The target is an SDR family NAD(P)-dependent oxidoreductase from Streptomyces brevispora, and the sequence used here may be one domain of it.

Target sequence: MPPTTWWRPSHRYGRARYRQHHQPRQHGGADRPDGGAAYSATKAALAALTRAWAAEFSPSGVRVNTIAPGPVVTAADPELIAQLGSTTLLDRPAQANEIAEVIAFLASSKASYVTGAVIPADGGRSAV

Starting binder, a 64-residue minibinder: MMYLQVIIKVNGKTTIIFVPVYSDDEDDVKEYVKEIVKEAVKELEKLKKKYPDLKFEINVYKLN

The two are predicted to dock like this:
């Protein structure tokens, strides 16, 4: 079981700060085969979990969704990210703010009727 | 691949967002999370211009 490391930004009154947080070890080592079948099984599991948690937490007023981002520009491995971006319908990777805007929307009252959804923000990559 | 659980509270109302991340390098994921959270804070801060008493909190957990 690999150790878990978390980033936990928290704050009061409108800002977040980063905090590294250890999680308990997860049972069972992950076997992560390359290719579409492993990705599809993982995506299906998150979709099912998203729906189950949305149903479980709705009486408390908690909405639960999944964003499935495509490749995102980071400081790491820009050539690989550009390659992955060329596989999307938009023919580019996303900037971090493009994913963040979806996150902020889902957190806002403008998304008050959105729960249990898996939302691809991947430049159309999953449509093909 | 890592899976992130992003828990956001806005004026006491909680939203949970799951985000898959296609990397198992902890430093790469750290930078990815830092950039995403930084940009999400910017978007939520724009809402404070309309709602000055808005309060929010973002926490990110790795799922194993």
């Amino acid at each position: 079981m690999p150790p878990t490391t978390w980033w936990r930004p928290s704050h009061r009154y409108g800002r977040a700060r980063y905090r590294q947080h250890h999680q308990p070890r997860q049972h069972g080592g992950a076997d992560r085969p390359d290719g579409g079948a492993a990705y599809s099984a993982t995506k299906a599991a998150l979709a099912a979990l998203t729906r189950a948690w949305a149903a479980e937490f709705s009486p408390s007023g908690v909405r639960v969704n999944t964003i499935a981002p495509g490749p995102v520009v980071t400081a790491a491995d820009p050539e690989l990210i550009a390659q992955l971006g060329s596989t999307t319908l938009l023919d580019r990777p996303a900037q971090a703010n493009e994913i963040a805007e979806v996150i902020a929307f889902l957190a806002s009252s403008k998304a008050s009727y959105v729960t249990g959804a898996v939302i691809p923000a991947d430049g159309g990559r999953s449509a093909v | 691949m890592m899976y992130l659980q992003v828990i956001i509270k806005v004026n006491g109302k909680t939203t949970i967002i799951f985000v898959p991340v296609y990397s198992d390098d902890e430093d790469d994921v750290k930078e990815y999370v830092k950039e995403i959270v930084k940009e999400a804070v910017k978007e939520l801060e724009k809402l404070k211009k309309k709602y000055p008493d808005l309060k929010f909190e973002i926490n990110v957990y790795k799922l194993n």

Every structure and every outcome described here was computed by scoring modelled interfaces; nothing was measured at the bench.

The first round tests F56H, on the binder's third strand. Predicted binding is reduced, so the starting design remains the current lead. In the lead, the binder's Phe56 only grazes the target's Gly14 and Arg15. His56 does more on paper: it rests against the target's His11 and its backbone hydrogen-bonds to that residue. Elsewhere, the binder's Ile36 loses its contact with the target's Ala96. The new local contacts evidently don't pay for the change, perhaps because a polar ring replaces a greasy one.

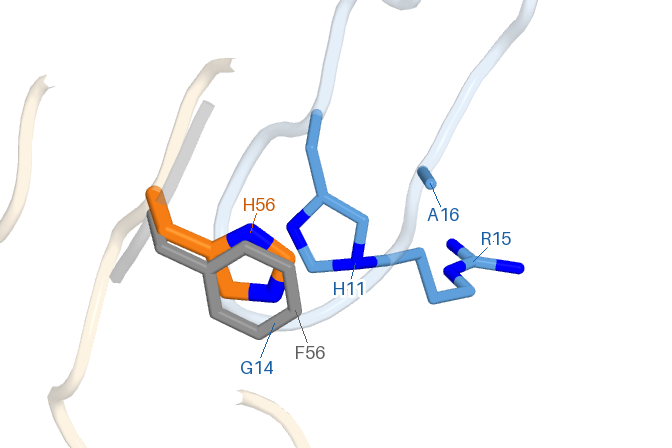
Close-up of F56H, with the old side chain in gray, the new one in orange and the target's residues, including His11, Gly14 and Arg15, in blue. Dashes in these pictures mark polar contacts in a single prediction; the text follows the consensus of the predictions, so the two can differ.

Next comes I8M, on the binder's first strand. The calculation strongly disfavors it, and the lead is unchanged. Ile8 sits against the target's Ala107, a small helical residue. With Met8 the model no longer settles on a trustworthy placement of the binder, so the new contacts can't be read. One plausible reason is that the longer, more flexible methionine is a poor match for the spot that the compact isoleucine fills.

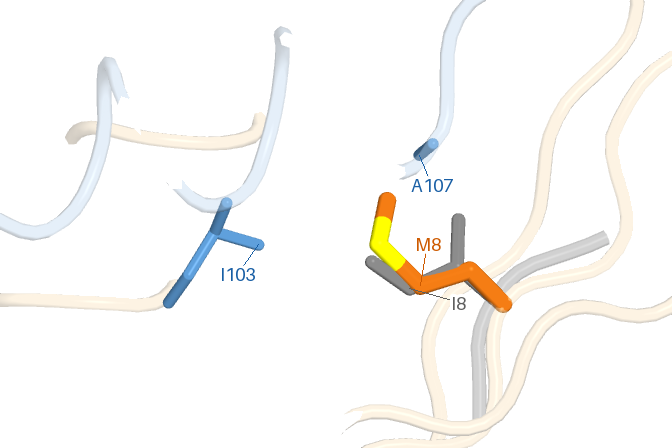
Close-up of I8M, the variant laid onto the earlier design's pose, with the target's Ile103 and Ala107.

The third round moves to the helix with V41M. It scores below the current lead, which stays as it is. Val41 has no lasting contact with the target, and Met41 manages only a marginal touch on the target's Trp7. Meanwhile the binder shifts in its predicted pose, and the binder's Ile36 loses its packing against the target's Ala96 and Ile99. The likely cost lies there: a slight new contact in exchange for two hydrophobic ones.

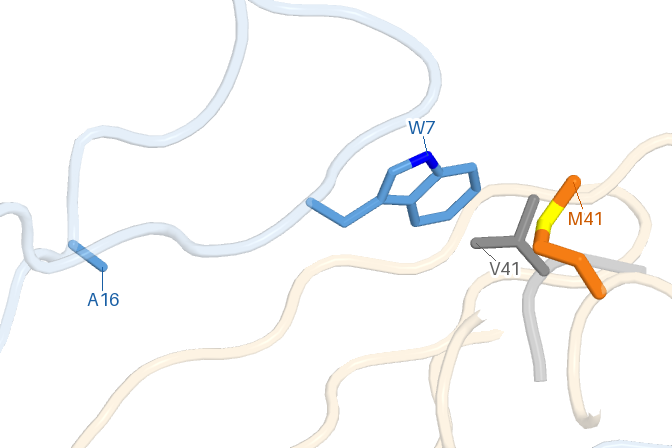
Close-up of V41M, with the target's Trp7 and Ala16.

Position 56 comes up again with F56L, and this time predicted binding is essentially unchanged. The lead keeps its phenylalanine. The faint touch of Phe56 on the target's Gly14 and Arg15 disappears, Leu56 makes no steady contact of its own, and the pose moves somewhat. Leucine is still hydrophobic, which may be why it is tolerated where histidine is not; the aromatic ring itself seems to matter little.

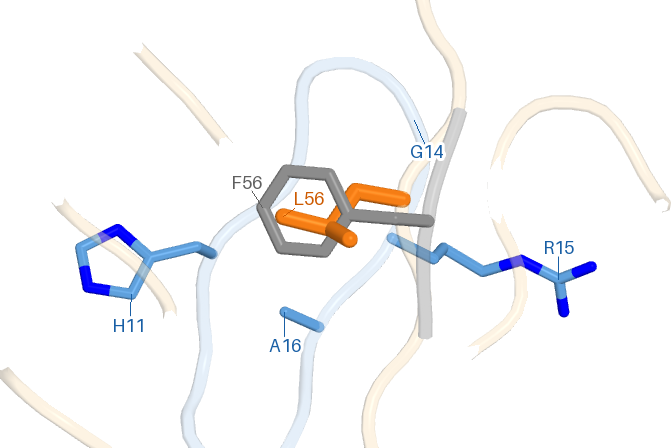
Close-up of F56L, with the target's His11, Gly14, Arg15 and Ala16.

K34V, on the helix, also scores level with the current lead and isn't carried forward. Lys34 has no steady target contact, while Val34 brushes the target's Trp7. Changes appear nearby too: the binder's Lys30 now packs against the target's Trp6, and the binder's Glu31 leans on the target's Thr74 and hydrogen-bonds through its side chain to the backbone of Ala75. These gains bring no predicted benefit, and the contacts don't say why.

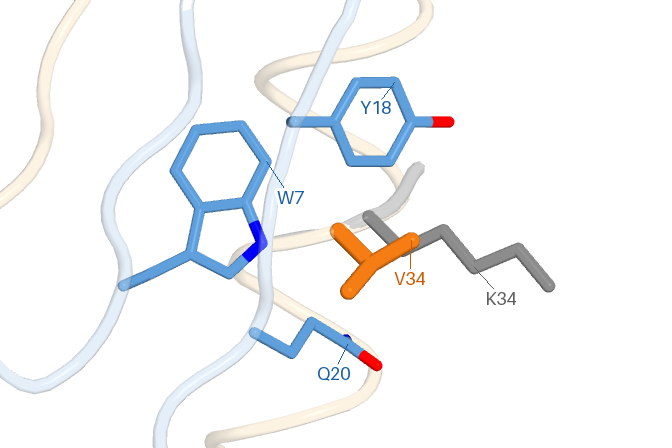
Close-up of K34V, with the target's Trp7, Tyr18 and Gln20.

The next mutation, E43D, shortens an acidic side chain on the helix. Predicted affinity is lower, and Glu43 stays in the lead. Glu43 packs against the target's Glu101 and Ala104, although its negative charge lies close to that of Glu101. Asp43 keeps the awkward pairing of like charges but loses the packing on Glu101, holding on only to Ala104. New contacts form far away, from the binder's Val29 to the target's Trp6, from Tyr61 to Thr5, and between the backbones of the binder's Lys62 and the target's Thr4. They don't rescue the score. The shorter side chain probably keeps the repulsion while giving up some of the contact.

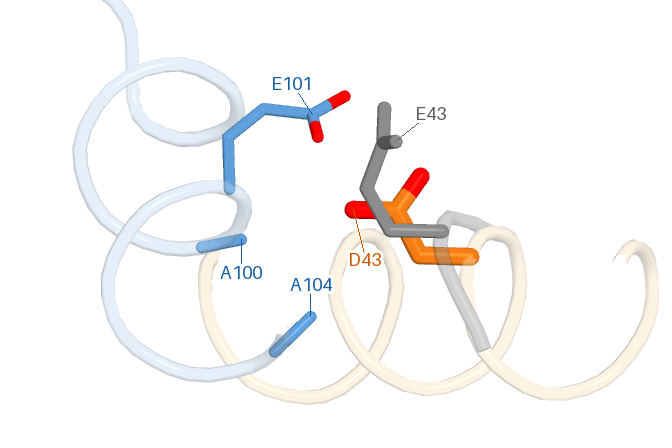
Close-up of E43D, with the target's Ala100, Glu101 and Ala104.

T15D places an acid on the binder's second strand, and the calculation strongly disfavors it. The lead retains Thr15, which hydrogen-bonds to the target's Arg63 and packs on Ala107. An aspartate facing an arginine might look attractive, yet the model finds no dependable way to dock this variant. The spot also borders hydrophobic residues, so burying a charge there may cost more than the arginine repays.

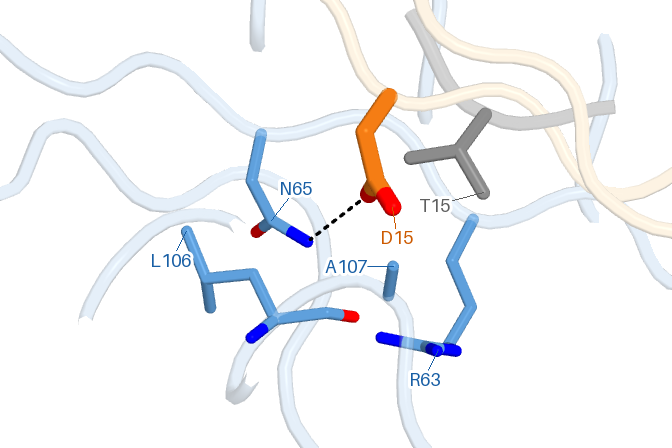
Close-up of T15D, with the target's Arg63, Asn65, Leu106 and Ala107.

One residue along the same strand, I16N is tried. It, too, falls far below the current lead and is dropped. Ile16 fills a greasy site made by the target's Phe57, Val62 and Val64, while its backbone pairs with the backbones of the target's Arg63 and Asn65. With Asn16 the predicted docking becomes unreliable. The simplest reading is that a polar amide is badly placed among such hydrophobic neighbors.

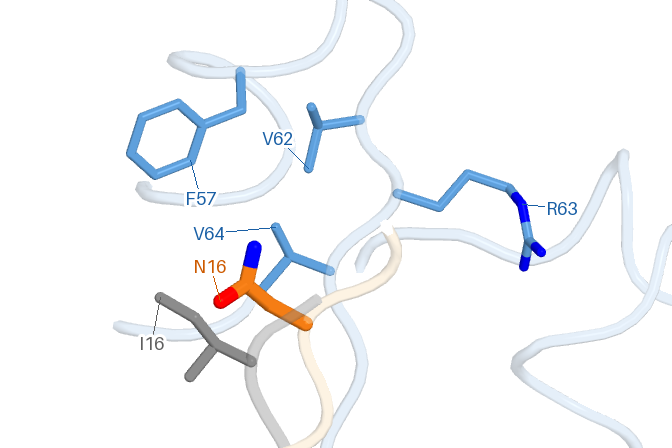
Close-up of I16N, with the target's Phe57, Val62, Arg63 and Val64.

Back on the helix, E39Q swaps a carboxylate for an amide of nearly the same size. Predicted binding is sharply reduced, and Glu39 stays. That residue packs against the target's Ala96, Asn97 and Ala100; for Gln39 no credible pose emerges. Since size hardly changes, the lost negative charge is the obvious suspect, although no charged partner on the target shows up among the contacts.

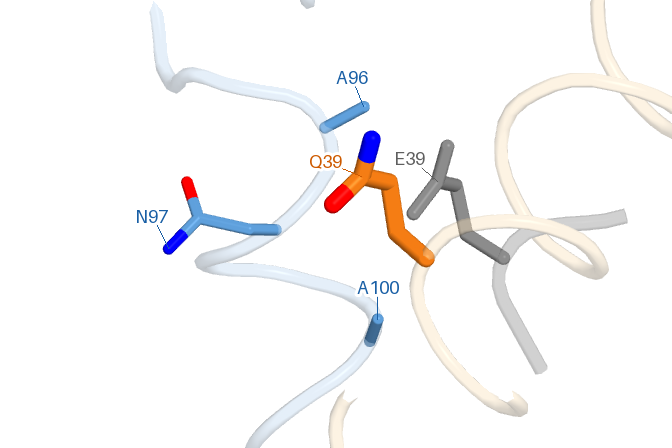
Close-up of E39Q, with the target's Ala96, Asn97 and Ala100.

E43P returns to position 43 and leaves predicted binding about where it was, so the lead still carries Glu43. Pro43 keeps the packing on the target's Ala104 and gives up both the contact with Glu101 and the like-charge pairing. Removing the repulsion should help, but proline is generally a poor fit within a helix, and the two effects may cancel.

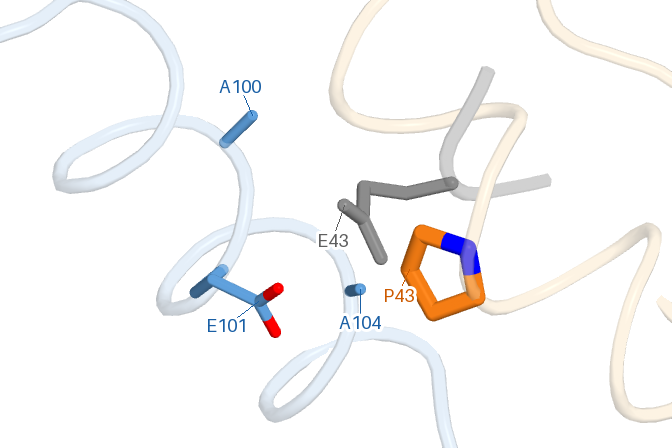
Close-up of E43P, with the target's Ala100, Glu101 and Ala104.

T15E brings the longer acid to position 15. It is disfavored by the calculation, though less severely than the aspartate was, and Thr15 is kept. The contact list looks richer than before: Glu15 forms a salt bridge with the target's Arg63, hydrogen-bonds to Asn65, and packs on Arg63, Leu106 and Ala107. Here is a useful warning that more contacts need not mean a better prediction. As with the aspartate, the cost of burying a charge beside hydrophobic residues may outweigh the attraction to arginine.

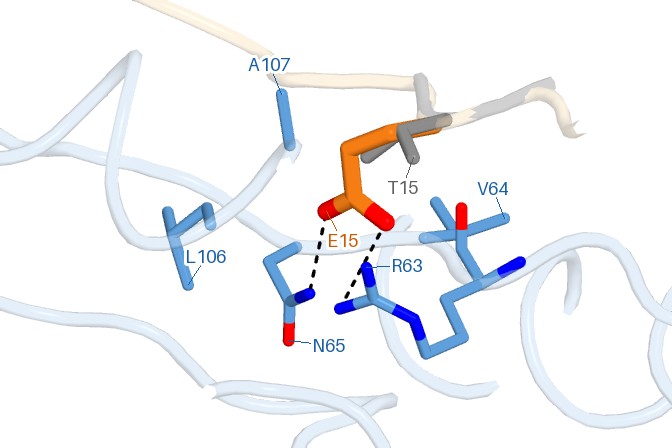
Close-up of T15E, with the target's Arg63, Val64, Asn65, Leu106 and Ala107.

E35Y puts an aromatic residue on the helix. It neither gains nor loses in the prediction, and the lead isn't altered. Glu35 merely skims the target's Ala96. Tyr35 reaches a different patch, packing on the target's Thr74 and Ala75 and hydrogen-bonding through its side chain to the backbone of Ala75, while the whole pose shifts. The added contacts may be offset by that shift, but nothing in the model settles the matter.

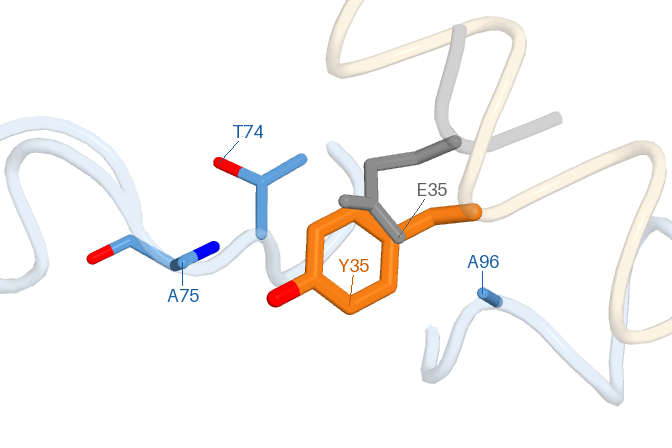
Close-up of E35Y, with the target's Thr74, Ala75 and Ala96.

With E39R, position 39 receives a positive charge. The result is again far below the current lead, and Glu39 survives. The glutamate's packing on the target's Ala96, Asn97 and Ala100 can't be compared with anything, because the model offers no reliable pose for Arg39. Glutamine and arginine both remove the negative charge, and both fail badly in the calculation, which fits the idea that the acid itself matters here.

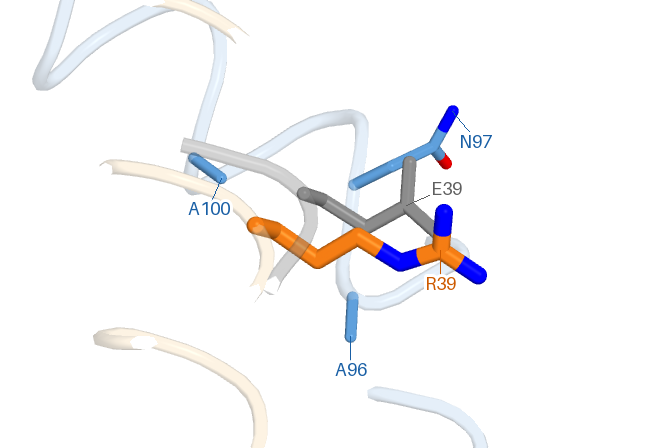
Close-up of E39R, with the target's Ala96, Asn97 and Ala100.

The neighboring residue changes next, in A40S. Predicted binding is improved, and Ser40 is carried forward in a new lead. The contacts offer little explanation. Ala40 lightly touches the target's Ala100, Ile103 and Ala104; Ser40 touches only the first two, just as lightly. Serine is still small, so it should fit without crowding the target's helix, but the source of the gain remains unclear.

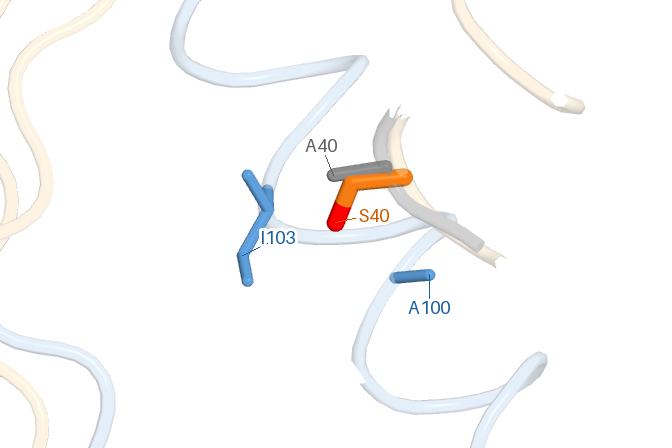
Close-up of A40S, with the target's Ala100 and Ile103.

I7R, on the first strand, is tested on the lead with Ser40. Its score is on a par with that lead, and Ile7 is kept. Neither Ile7 nor Arg7 makes a steady contact with the target, though the pose moves. A side chain that doesn't engage the target would be expected to have little direct say in binding, even when the swap is as drastic as hydrophobic to charged.

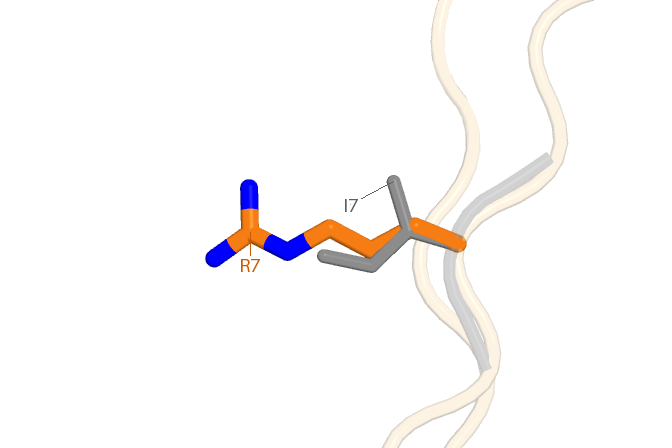
Close-up of I7R, the old binder laid onto the new pose; no target residue is close enough to be drawn.

E43A, again on the Ser40 background, removes the acid from position 43 altogether. It scores above the current lead, so Ala43 joins Ser40. In that lead, Glu43 packs on the target's Ala100 and Glu101, with its charge close to the latter's. Ala43 only lightly touches Ala100, Glu101 and Ala104, but the like-charge clash is gone, and the binder's Lys46 now forms a salt bridge with Glu101. Relief of repulsion is a reasonable explanation, and alanine, unlike proline, suits a helix.

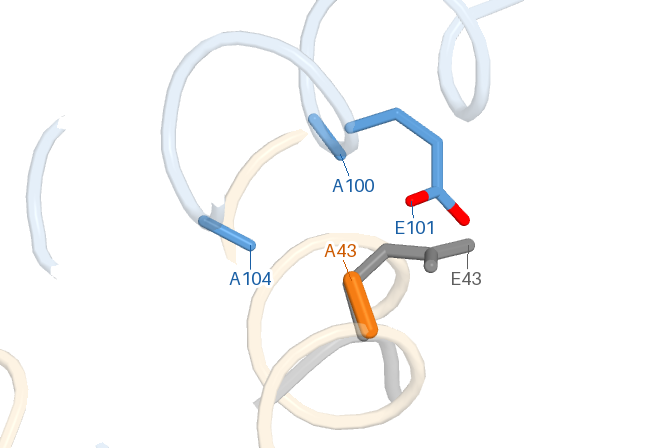
Close-up of E43A, with the target's Ala100, Glu101 and Ala104.

V19I adds a little hydrophobic bulk to the second strand. Predicted affinity is higher, and Ile19 is carried forward alongside Ser40 and Ala43. Both the old valine and the new isoleucine pack on the target's Pro69. Two contacts vanish elsewhere, the binder's Val37 with the target's Tyr18 and the binder's Tyr61 with His21, yet the score still rises. The larger side chain may simply cover more greasy surface around the proline.

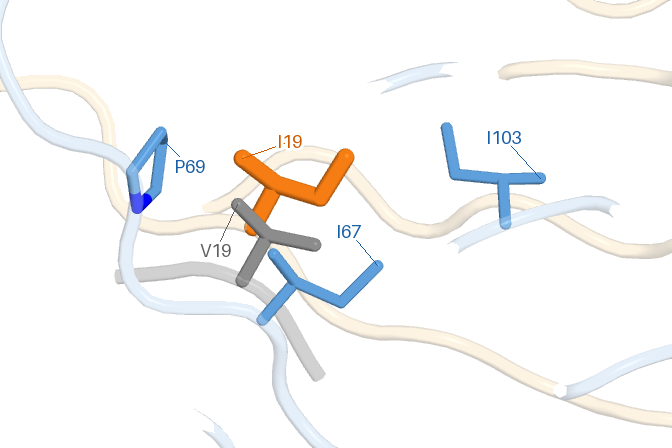
Close-up of V19I, with the target's Ile67, Pro69 and Ile103.

I8V revisits the first strand, now on the lead with all three changes. Predicted binding holds steady, and Ile8 remains. Val8 packs on the target's Ala107 just as Ile8 does, despite a shift in the pose. Like isoleucine, valine is compact and branched, which may explain why it is accepted here when the longer methionine was not.

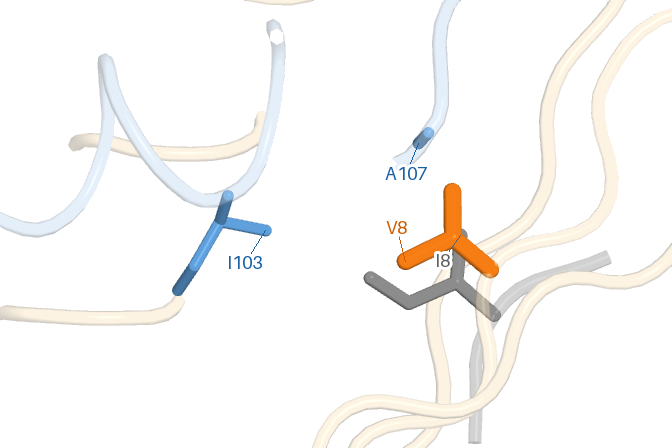
Close-up of I8V, with the target's Ile103 and Ala107.

L47M, near the end of the helix, comes out even with the current lead, and Leu47 stays in place. Leu47 only skirts the target's Ala104 and Ser108, whereas Met47 packs properly on Ser108. The pose shifts, and the binder's Val37 picks up a contact with the target's Trp7. Exchanging one flexible hydrophobic side chain for another seems to make little overall difference at this edge of the interface.

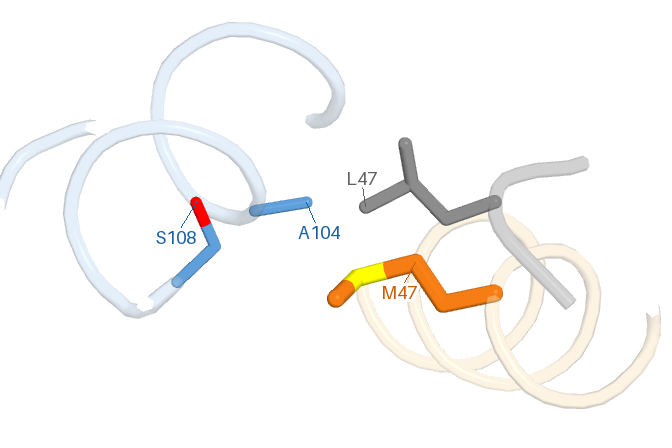
Close-up of L47M, with the target's Ala104 and Ser108.

The best design overall is therefore the start plus V19I + A40S + E43A, and it scores far above the starting design in the calculation.

Final binder: MMYLQVIIKVNGKTTIIFIPVYSDDEDDVKEYVKEIVKESVKALEKLKKKYPDLKFEINVYKLN

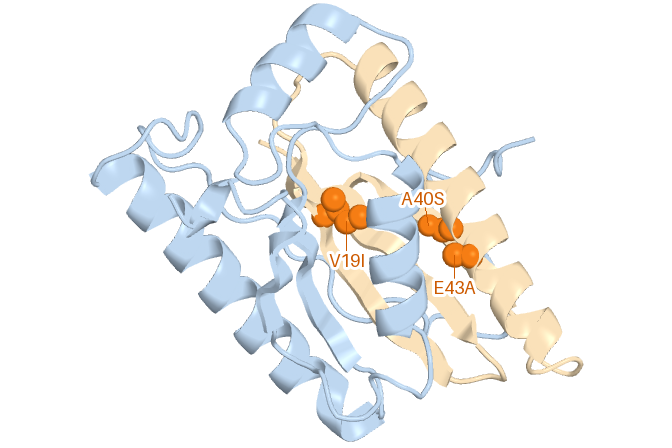
The whole final complex, with the target in pale blue, the binder in pale orange and the side chains that differ from the start shown as orange spheres.

What the predictions favor on this target is a strand and a helix working together. The binder's second strand pairs its backbone with the target's Arg63, Asn65 and Ile67. Its side chains at 16, 17 and 18 fill hydrophobic sites around Phe57, Val62, Val64, Ile67, Leu106 and Trp53, and the one tested, position 16, doesn't tolerate a polar asparagine. Position 19 prefers isoleucine to valine against Pro69. Position 15 wants a small, uncharged, hydrogen-bonding residue such as threonine; both acids score worse, even with Arg63 in reach. On the first strand, position 8 wants a compact, branched hydrophobic residue against Ala107, not methionine.

On the helix, position 39 calls for glutamate beside Ala96 and Asn97, and losing its negative charge is costly. Position 40 favors serine over alanine, for reasons the contacts don't reveal. Position 43 is best small and neutral, since an acid there faces the target's Glu101; a lysine at 46 can then pair with that acid. Ile36 is worth protecting, because its contacts with Ala96 and Ile99 weaken in some of the poorer variants. Positions 7, 34, 35 and 47 tolerate the swaps tried, and 56 accepts leucine but not histidine. Above all, avoid buried charge beside greasy residues, like charges near Glu101, and the assumption that a longer list of contacts means stronger predicted binding.